# Editing a nanobody against Chromatiaceae topoisomerase II

The target was topoisomerase II from Chromatiaceae, possibly a single domain of it.

Target sequence: MQRYYFTLDIPASEYLRYYSGAAARALVKTHDGRTLSLPAVNLRRFVTNAGIRGTFCLTVDDDQRFVSLERQDHATPGVRA

Starting nanobody (VHH), numbered sequentially rather than by an antibody scheme: QVQLVEYGGGSVQAGGYLRLSCVASGSTSKINEMGWYRQAPGKERELVASIDRGGSTNYADSVKGRFTISRDNAKNTVYLQMNSLKPEDTAVYYCAAIFPGDVALYYWGQGTQVTVSS

Predicted complex (target, then binder):
């Protein structure tokens, strides 16, 4: 299992234009400087009226198969220590 | 860990030619697809050409018929022959190596400048 962390700030209009299609893929830059291409369908459950925002942890197996994607930050206003 | 180093960039007149090469080193055994992307100022990085281990190629429409990608699997090296160059081909060219999967992992080179003057 390998884990990757990345931060997204995709406006709702950009999401609808480029990432809402069934075959769409997202290119994301991880915090450690690598680039991933993942199916955009894996982001769909995180979409709000503001688009997609937050920090995510992606887990893949040793063959780069998708295992899980989880939000790591809060959507609640305020600073977390 | 994979490192990619590009060679062969430079300046040429329109109608000229250049040959780029890219050498992959490190943990290269799982790389299937290698290729070239380019980024002009103020534009997003775009695919130019790619090739897999089996030799299957893919080209951007804008370069089809002018550019040829090839690969030496034993040396983990990919080449881009660029013929009939146009000013629109001016960009930084990046080598890419892709670990395949549902979630593909991309490695990038530092980039090499190609400038085509009219």
């Amino acid at each position: 299992m390998q884990r990757y962390y990345f931060t997204l700030d995709i406006p709702a209009s950009e999401y609808l234009r480029y990432y809402s299609g069934a075959a769409a893929r997202a290119l994301v830059k991880t915090h450690d400087g690598r680039t991933l291409s993942l199916p955009a369908v894996n982001l769909r459950r995180f979409v709000t009226n503001a688009g997609i925002r937050g920090t995510f942890c992606l887990t893949v197996d040793d063959d780069q198969r998708f295992v899980s994607l989880e939000r790591q930050d809060h959507a609640t206003p305020g600073v977390r220590a | 860990q994979v490192q990619l180093v590009e060679y062969g960039g430079g300046s040429v007149q329109a109608g000229g030619y250049l040959r780029l090469s890219c050498v992959a080193s490190g943990s290269t055994s799982k790389i299937n697809e290698m290729g070239w992307y380019r980024q002009a100022p103020g534009k997003e990085r775009e695919l130019v050409a790619s090739i897999d281990r089996g030799g299957s190629t893919n080209y951007a429409d804008s370069v089809k018929g002018r550019f040829t990608i090839s690969r030496d699997n034993a040396k983990n090296t990919v080449y881009l022959q660029m013929n009939s160059l146009k000013p629109e081909d001016t960009a930084v060219y990046y080598c890419a190596a892709i670990f395949p999967g549902d979630v593909a992992l991309y490695y990038w080179g530092q980039g090499t400048q190609v400038t085509v003057s009219s």

All structures and binding outcomes here were computed, and none was measured.

## V103M

The verdict on V103M was reduced predicted binding relative to the starting design, the first baseline. In the binder's CDR3 loop, Val103 had sat against a hydrophobic patch of target Leu36, Leu38, Leu58, Val60 and Phe66. Methionine traded Leu36 for Pro39, and neighbouring binder Asp102 lost its contacts with target Arg65 and the Phe66 backbone. The longer side chain may have displaced the loop. Valine stayed.

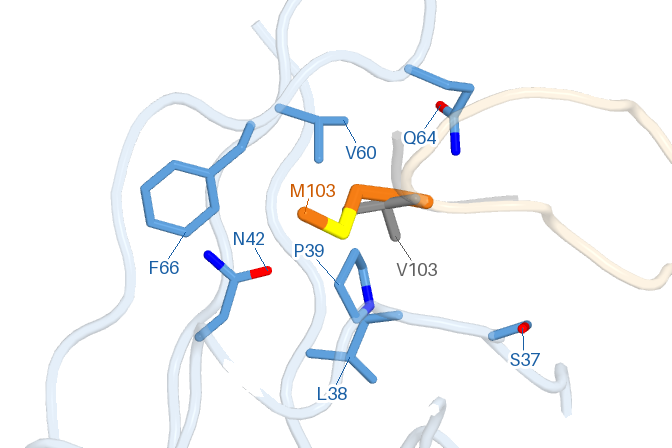
V103M with the old side chain in gray, the new one in orange, and target residues including Leu38, Pro39, Val60 and Phe66 in blue. Throughout, dashed lines are the polar contacts of just the one model drawn; only those that persist from model to model count as bonds in the text.

## A104T

Variant A104T behaved, in the prediction, as a binder about equivalent to the baseline. Both alanine and threonine at this CDR3 position made a backbone-to-backbone hydrogen bond with target Ser37, a contact that need not depend on the side chain. Binder Tyr107 gained contacts with target Arg34 without evident benefit, and the edit was not kept.

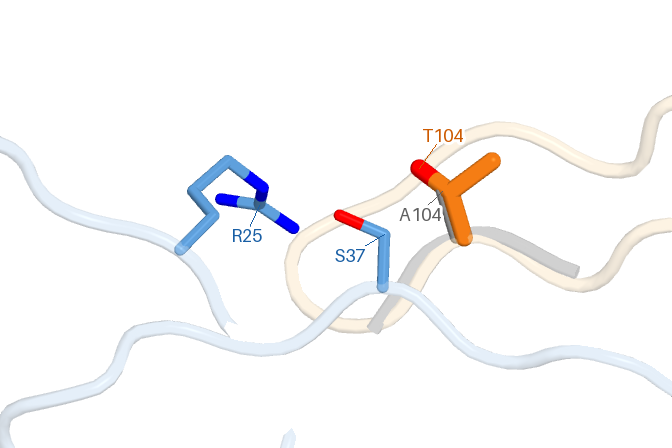
A104T beside target Arg25 and Ser37.

## Y106E

Note on Y106E: predicted binding went down sharply. CDR3 Tyr106 had rested against target Leu27 and Thr35 while its backbone paired with that of Thr35. With glutamate, the complex could not be modelled reliably. A charged group was probably a poor substitute for a broad ring on this uncharged surface, and the edit was dropped.

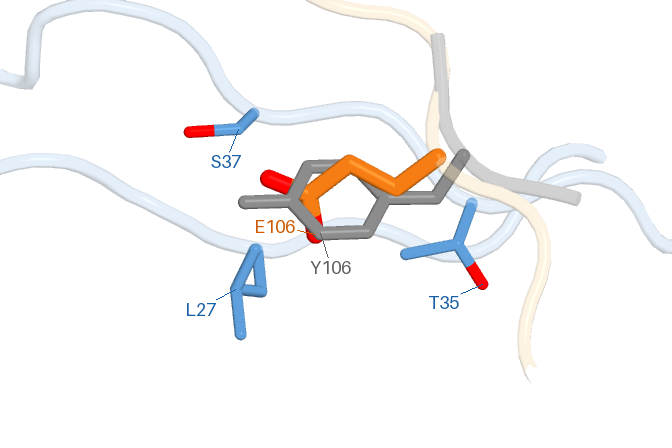
Y106E with target Leu27, Thr35 and Ser37.

## L105T

In the L105T variant, modelled recognition of the target was poorer than in the baseline. CDR3 Leu105 had lain against target Arg34 and Leu36, whereas the threonine variant had no dependable placement. A shorter, more polar side chain would plausibly cover less of Leu36 and the aliphatic stem of Arg34. Leucine was retained.

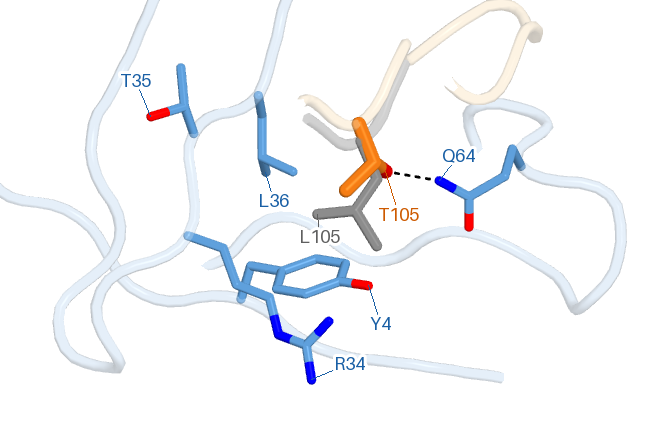
L105T near target Tyr4, Arg34 and Leu36.

## V103I

The V103I substitution was roughly neutral with respect to predicted affinity. Isoleucine reproduced valine's contacts with the target's hydrophobic patch, along with its backbone hydrogen bonds to target Gln64. Set beside methionine, this suggested that the site suited compact, beta-branched side chains, with no reward for the extra carbon. The baseline kept Val103.

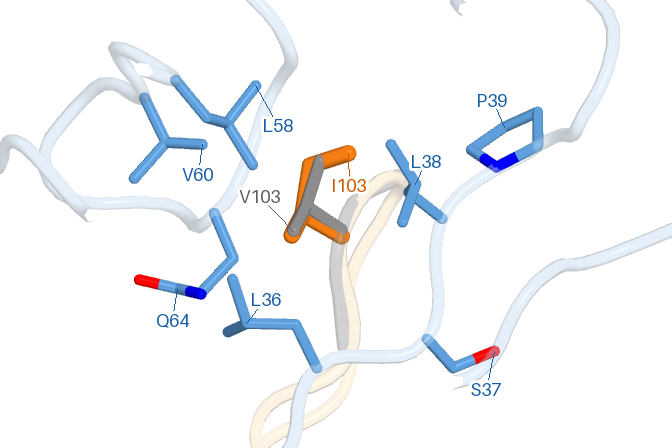
V103I among target Leu36, Leu38, Leu58 and Val60.

## D102L

The verdict on D102L was greatly reduced predicted binding. CDR3 Asp102 had hydrogen-bonded through its backbone to target Arg25 and Gln64, leaned on Arg65, and bonded through its side chain to the backbone of Phe66. Leucine cannot make that last bond, which may explain why no trustworthy bound arrangement emerged. The edit was discarded.

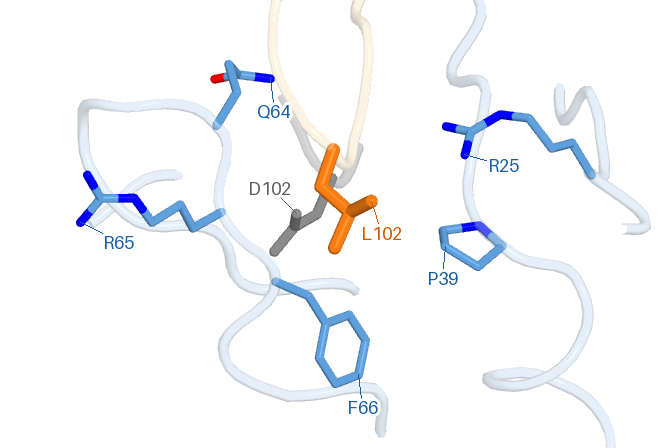
D102L with target Arg25, Gln64, Arg65 and Phe66.

## Y107E

Variant Y107E behaved as an improved binder in the prediction. Tyr107, late in CDR3, had made no consistent contact with the target in the baseline. Glutamate lay against target Arg34 and formed a salt bridge with it, so the gain probably came from placing a negative charge beside that positive side chain. This variant became the baseline.

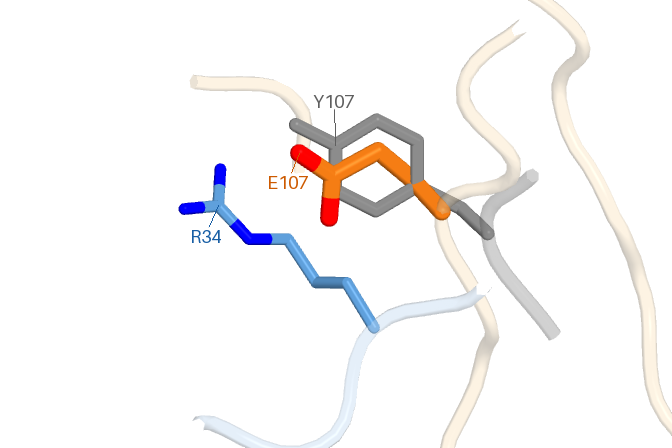
Y107E next to target Arg34.

## Y106S

Note on Y106S: computed binding fell far below the new baseline. Binder Tyr106 had engaged target Thr35 through both side-chain packing and backbone pairing, and the serine variant could not be placed with any certainty. As with glutamate, losing the ring's cover may have left the backbone pairing less protected. Tyrosine stayed.

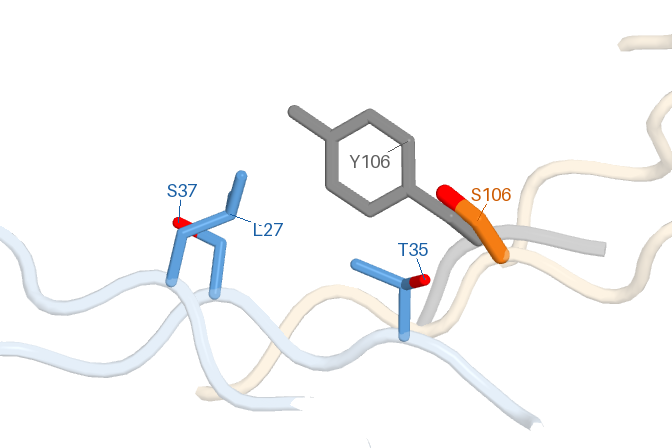
Y106S alongside target Leu27, Thr35 and Ser37.

## L105I

In the L105I variant, predicted recognition of the target was poorer than in the baseline, where Leu105 touched target Tyr4, Arg34 and Leu36. Isoleucine exchanged Arg34 for Gln64, and binder Val103 lost contact with target Phe66. A new hydrogen bond from the binder's Pro100 backbone to target Gln64 apparently did not compensate. Branching nearer the backbone may have shifted the loop, and the edit was not kept.

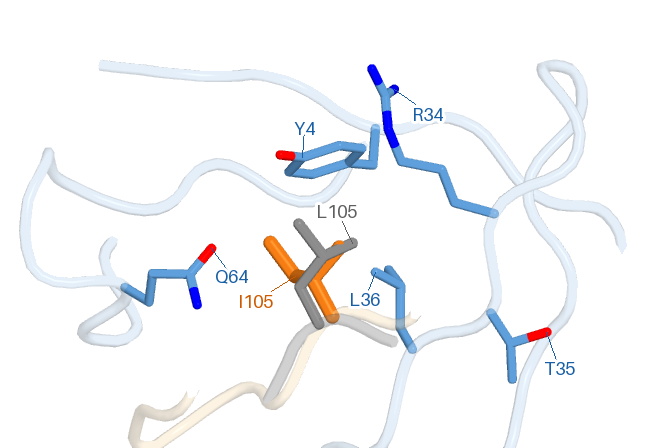
L105I with target Tyr4, Arg34, Leu36 and Gln64.

## F99I

The F99I substitution enhanced predicted affinity for the target. Phenylalanine and isoleucine at this CDR3 position both only grazed target Gln64, so the contacts did not explain the gain. An effect on the loop's own shape was one possibility. Ile99 joined Glu107 in the baseline.

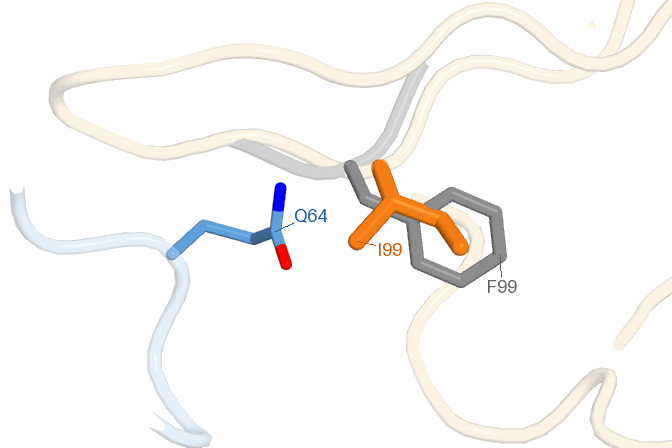
F99I near target Gln64.

## G101Q

The verdict on G101Q was a large reduction in predicted binding. CDR3 Gly101 had made only glancing contact with target Arg25, Asp63 and Gln64, yet the glutamine variant yielded no reliable complex. Glycine may have allowed a backbone turn that other residues adopt poorly, or there may have been no room for a side chain. It was retained.

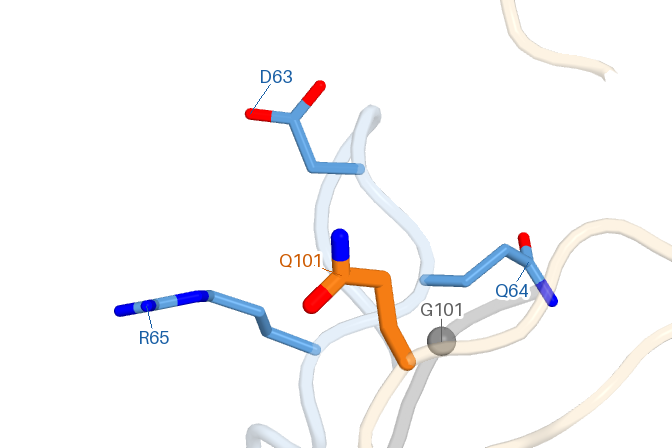
G101Q beside target Asp63, Gln64 and Arg65.

## P100S

Variant P100S behaved as a severely compromised binder in the model. Serine, like proline, only brushed target Asp63 and Gln64. The differences lay further along CDR3: Glu107 lost its packing and salt bridge with target Arg34, and Leu105 lost target Tyr4, although Asp102 gained packing against target Phe66. A small, flexible residue may have let the loop settle differently. The baseline was unchanged.

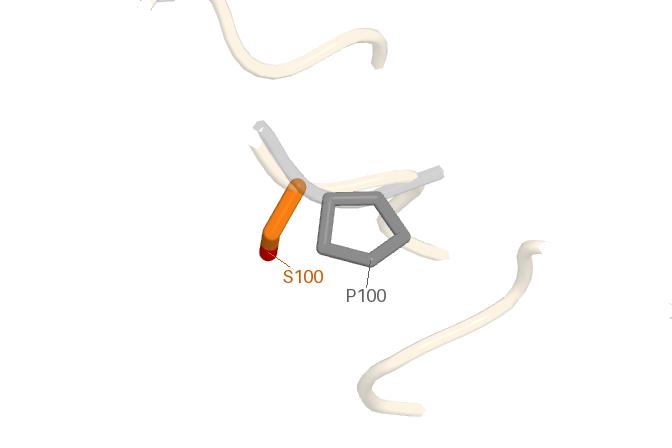
P100S, with no target residue close enough to be drawn.

## L105I+Y106T

Note on L105I+Y106T: predicted binding stayed about where it was. Binder Ile105 kept target Tyr4, Arg34 and Leu36 and added Gln64. Thr106 preserved the backbone bond to target Thr35 but lost the packing there. Elsewhere, binder Ile99 settled against target Gln64, and Val103 lost target Leu38.

L105I alone had lowered predicted binding on an earlier baseline, and Y106T was never tested alone, so their contributions could not be separated. The result did show that a ring at 106 was dispensable in this setting, perhaps because threonine favors the extended backbone needed for strand pairing. Neither edit was carried forward.

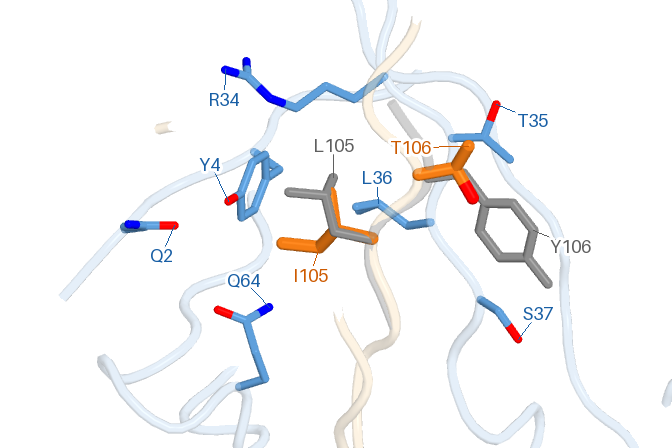
L105I+Y106T with target residues including Tyr4, Arg34, Thr35, Leu36 and Gln64.

## P100Y

In the P100Y variant, computed recognition of the target was improved over the baseline. Tyrosine had the same marginal contact with target Asp63 and Gln64 as proline, leaving the gain unexplained by contacts. Proline's rigidity was evidently not required. Either ring might support the loop in a way that serine could not, though this remained conjecture. Tyr100 entered the baseline alongside Ile99 and Glu107.

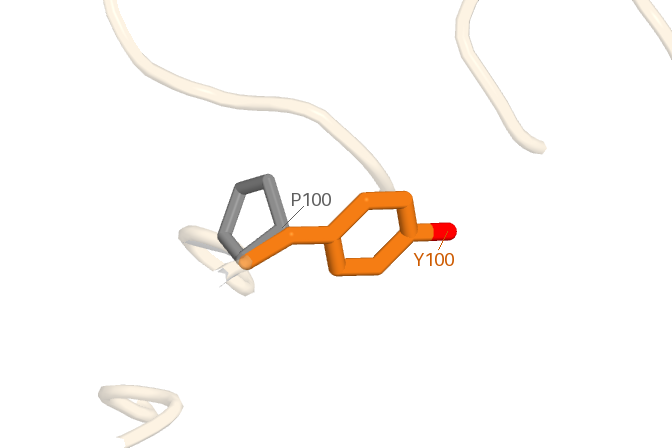
P100Y, with no target residue near enough to appear.

## D102I

The D102I substitution greatly reduced predicted affinity for the target. It removed the carboxylate with which binder Asp102 had bonded to the backbone of target Phe66, and the resulting complex was too uncertain to read contacts from. Leucine had fared similarly, strengthening the inference that this position needed a hydrogen-bond acceptor. The edit was dropped.

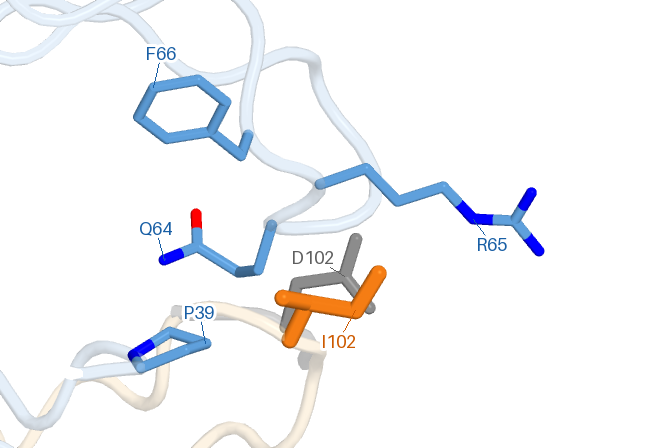
D102I near target Pro39, Gln64, Arg65 and Phe66.

## S29F

The verdict on S29F was essentially unchanged predicted binding. Neither serine nor phenylalanine at this CDR1 position made lasting contact with the target, so the added hydrophobic surface presumably had nothing to engage. The baseline kept Ser29.

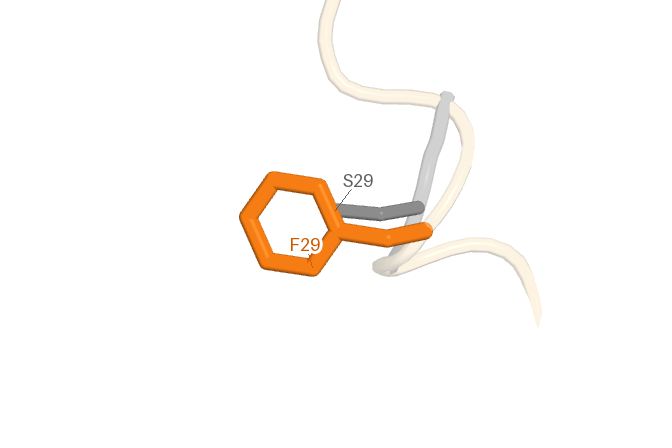
S29F, with no target residue within drawing range.

## D52T+D102E

Variant D52T+D102E behaved as an improved binder in the prediction. Position 52, in CDR2, had no persistent target contact before or after. In CDR3, Glu102 kept aspartate's hydrogen bonds with target Arg25, Gln64 and the Phe66 backbone, while its packing moved from Arg65 to Pro39. Binder Ile99 gained packing against target Gln64, and Val103 lost target Leu58.

Keeping a carboxylate on a longer side chain was a plausible source of the gain, but neither edit was tested alone, and an indirect effect of Thr52 could not be excluded. Both were carried into the baseline.

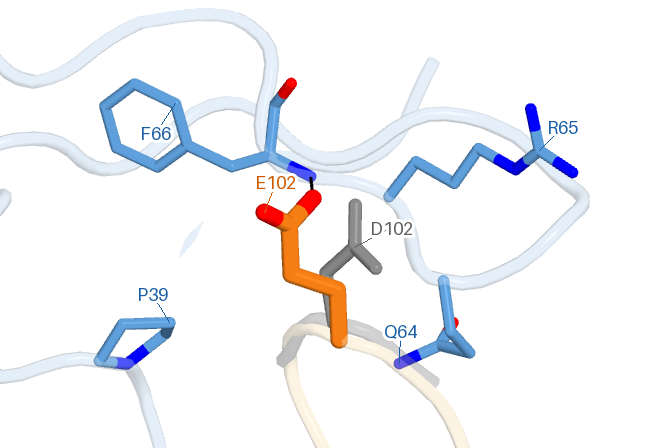
The D102E edit with target Pro39, Gln64, Arg65 and Phe66.

## L105F

Note on L105F: predicted binding went down steeply. Phenylalanine kept leucine's contacts with target Tyr4, Arg34 and Leu36 and also reached Gln64, but its neighbours rearranged. Binder Val103 traded target Leu38 for Leu58, and Glu107 lost its packing against target Arg34. Binder Ile99 stopped resting on target Gln64, while the backbones of Ile99 and Tyr100 gained hydrogen bonds to it. The ring may have been too bulky to fit without straining the loop, despite the added contacts. Leucine was retained.

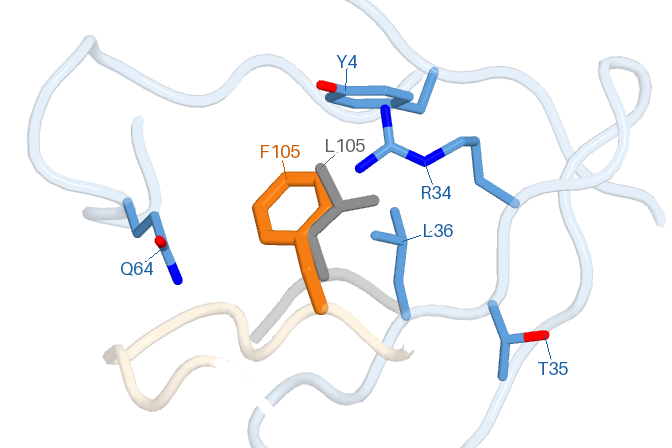
L105F among target Tyr4, Arg34, Leu36 and Gln64.

## D52T+F99I+P100Y+D102E+Y107E

The best design overall combined these edits. Its predicted binding was far better than that of the starting nanobody, and its interface was modelled with confidence.

Final sequence: QVQLVEYGGGSVQAGGYLRLSCVASGSTSKINEMGWYRQAPGKERELVASITRGGSTNYADSVKGRFTISRDNAKNTVYLQMNSLKPEDTAVYYCAAIIYGEVALYEWGQGTQVTVSS

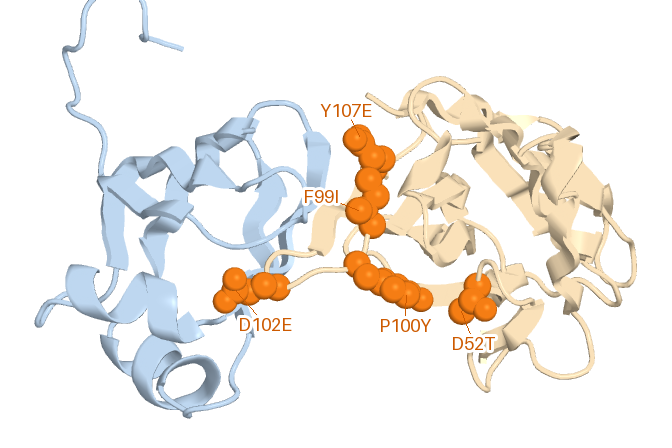
The whole final complex, with the target in pale blue, the binder in pale orange and the side chains that differ from the start as orange spheres.

## What this target wanted from a binder

The predictions favored an interface carried by binder residues 102 to 107 of CDR3, with framework Trp108 adding contacts to target Arg34 and Thr35. The backbones of binder Ala104 and Tyr106 paired with the target strand at Ser37 and Thr35, while those of Glu102 and Val103 held the target loop at Gln64.

Along this stretch, the predictions favored a carboxylate at 102 to bond with the backbone of target Phe66, valine or isoleucine at 103 for the hydrophobic patch, and alanine or threonine at 104. They preferred leucine at 105, against target Tyr4, Arg34 and Leu36, and glutamate at 107, opposite target Arg34. Tyrosine suited 106, where threonine was tolerated in its only test, together with Ile105. Earlier in the loop, Ile99, Tyr100 and Gly101 were favored despite little direct contact, possibly because they shaped it. Thr52 was supported only in combination with Glu102.

The choices to avoid, by these predictions, were aliphatic residues at 102, methionine at 103, glutamate or serine at 106, serine at 100, glutamine at 101, and threonine, isoleucine or phenylalanine as lone edits at 105. Added hydrophobic bulk at the already well-packed positions 103 and 105 brought no predicted gain, whereas matching a nearby target charge did.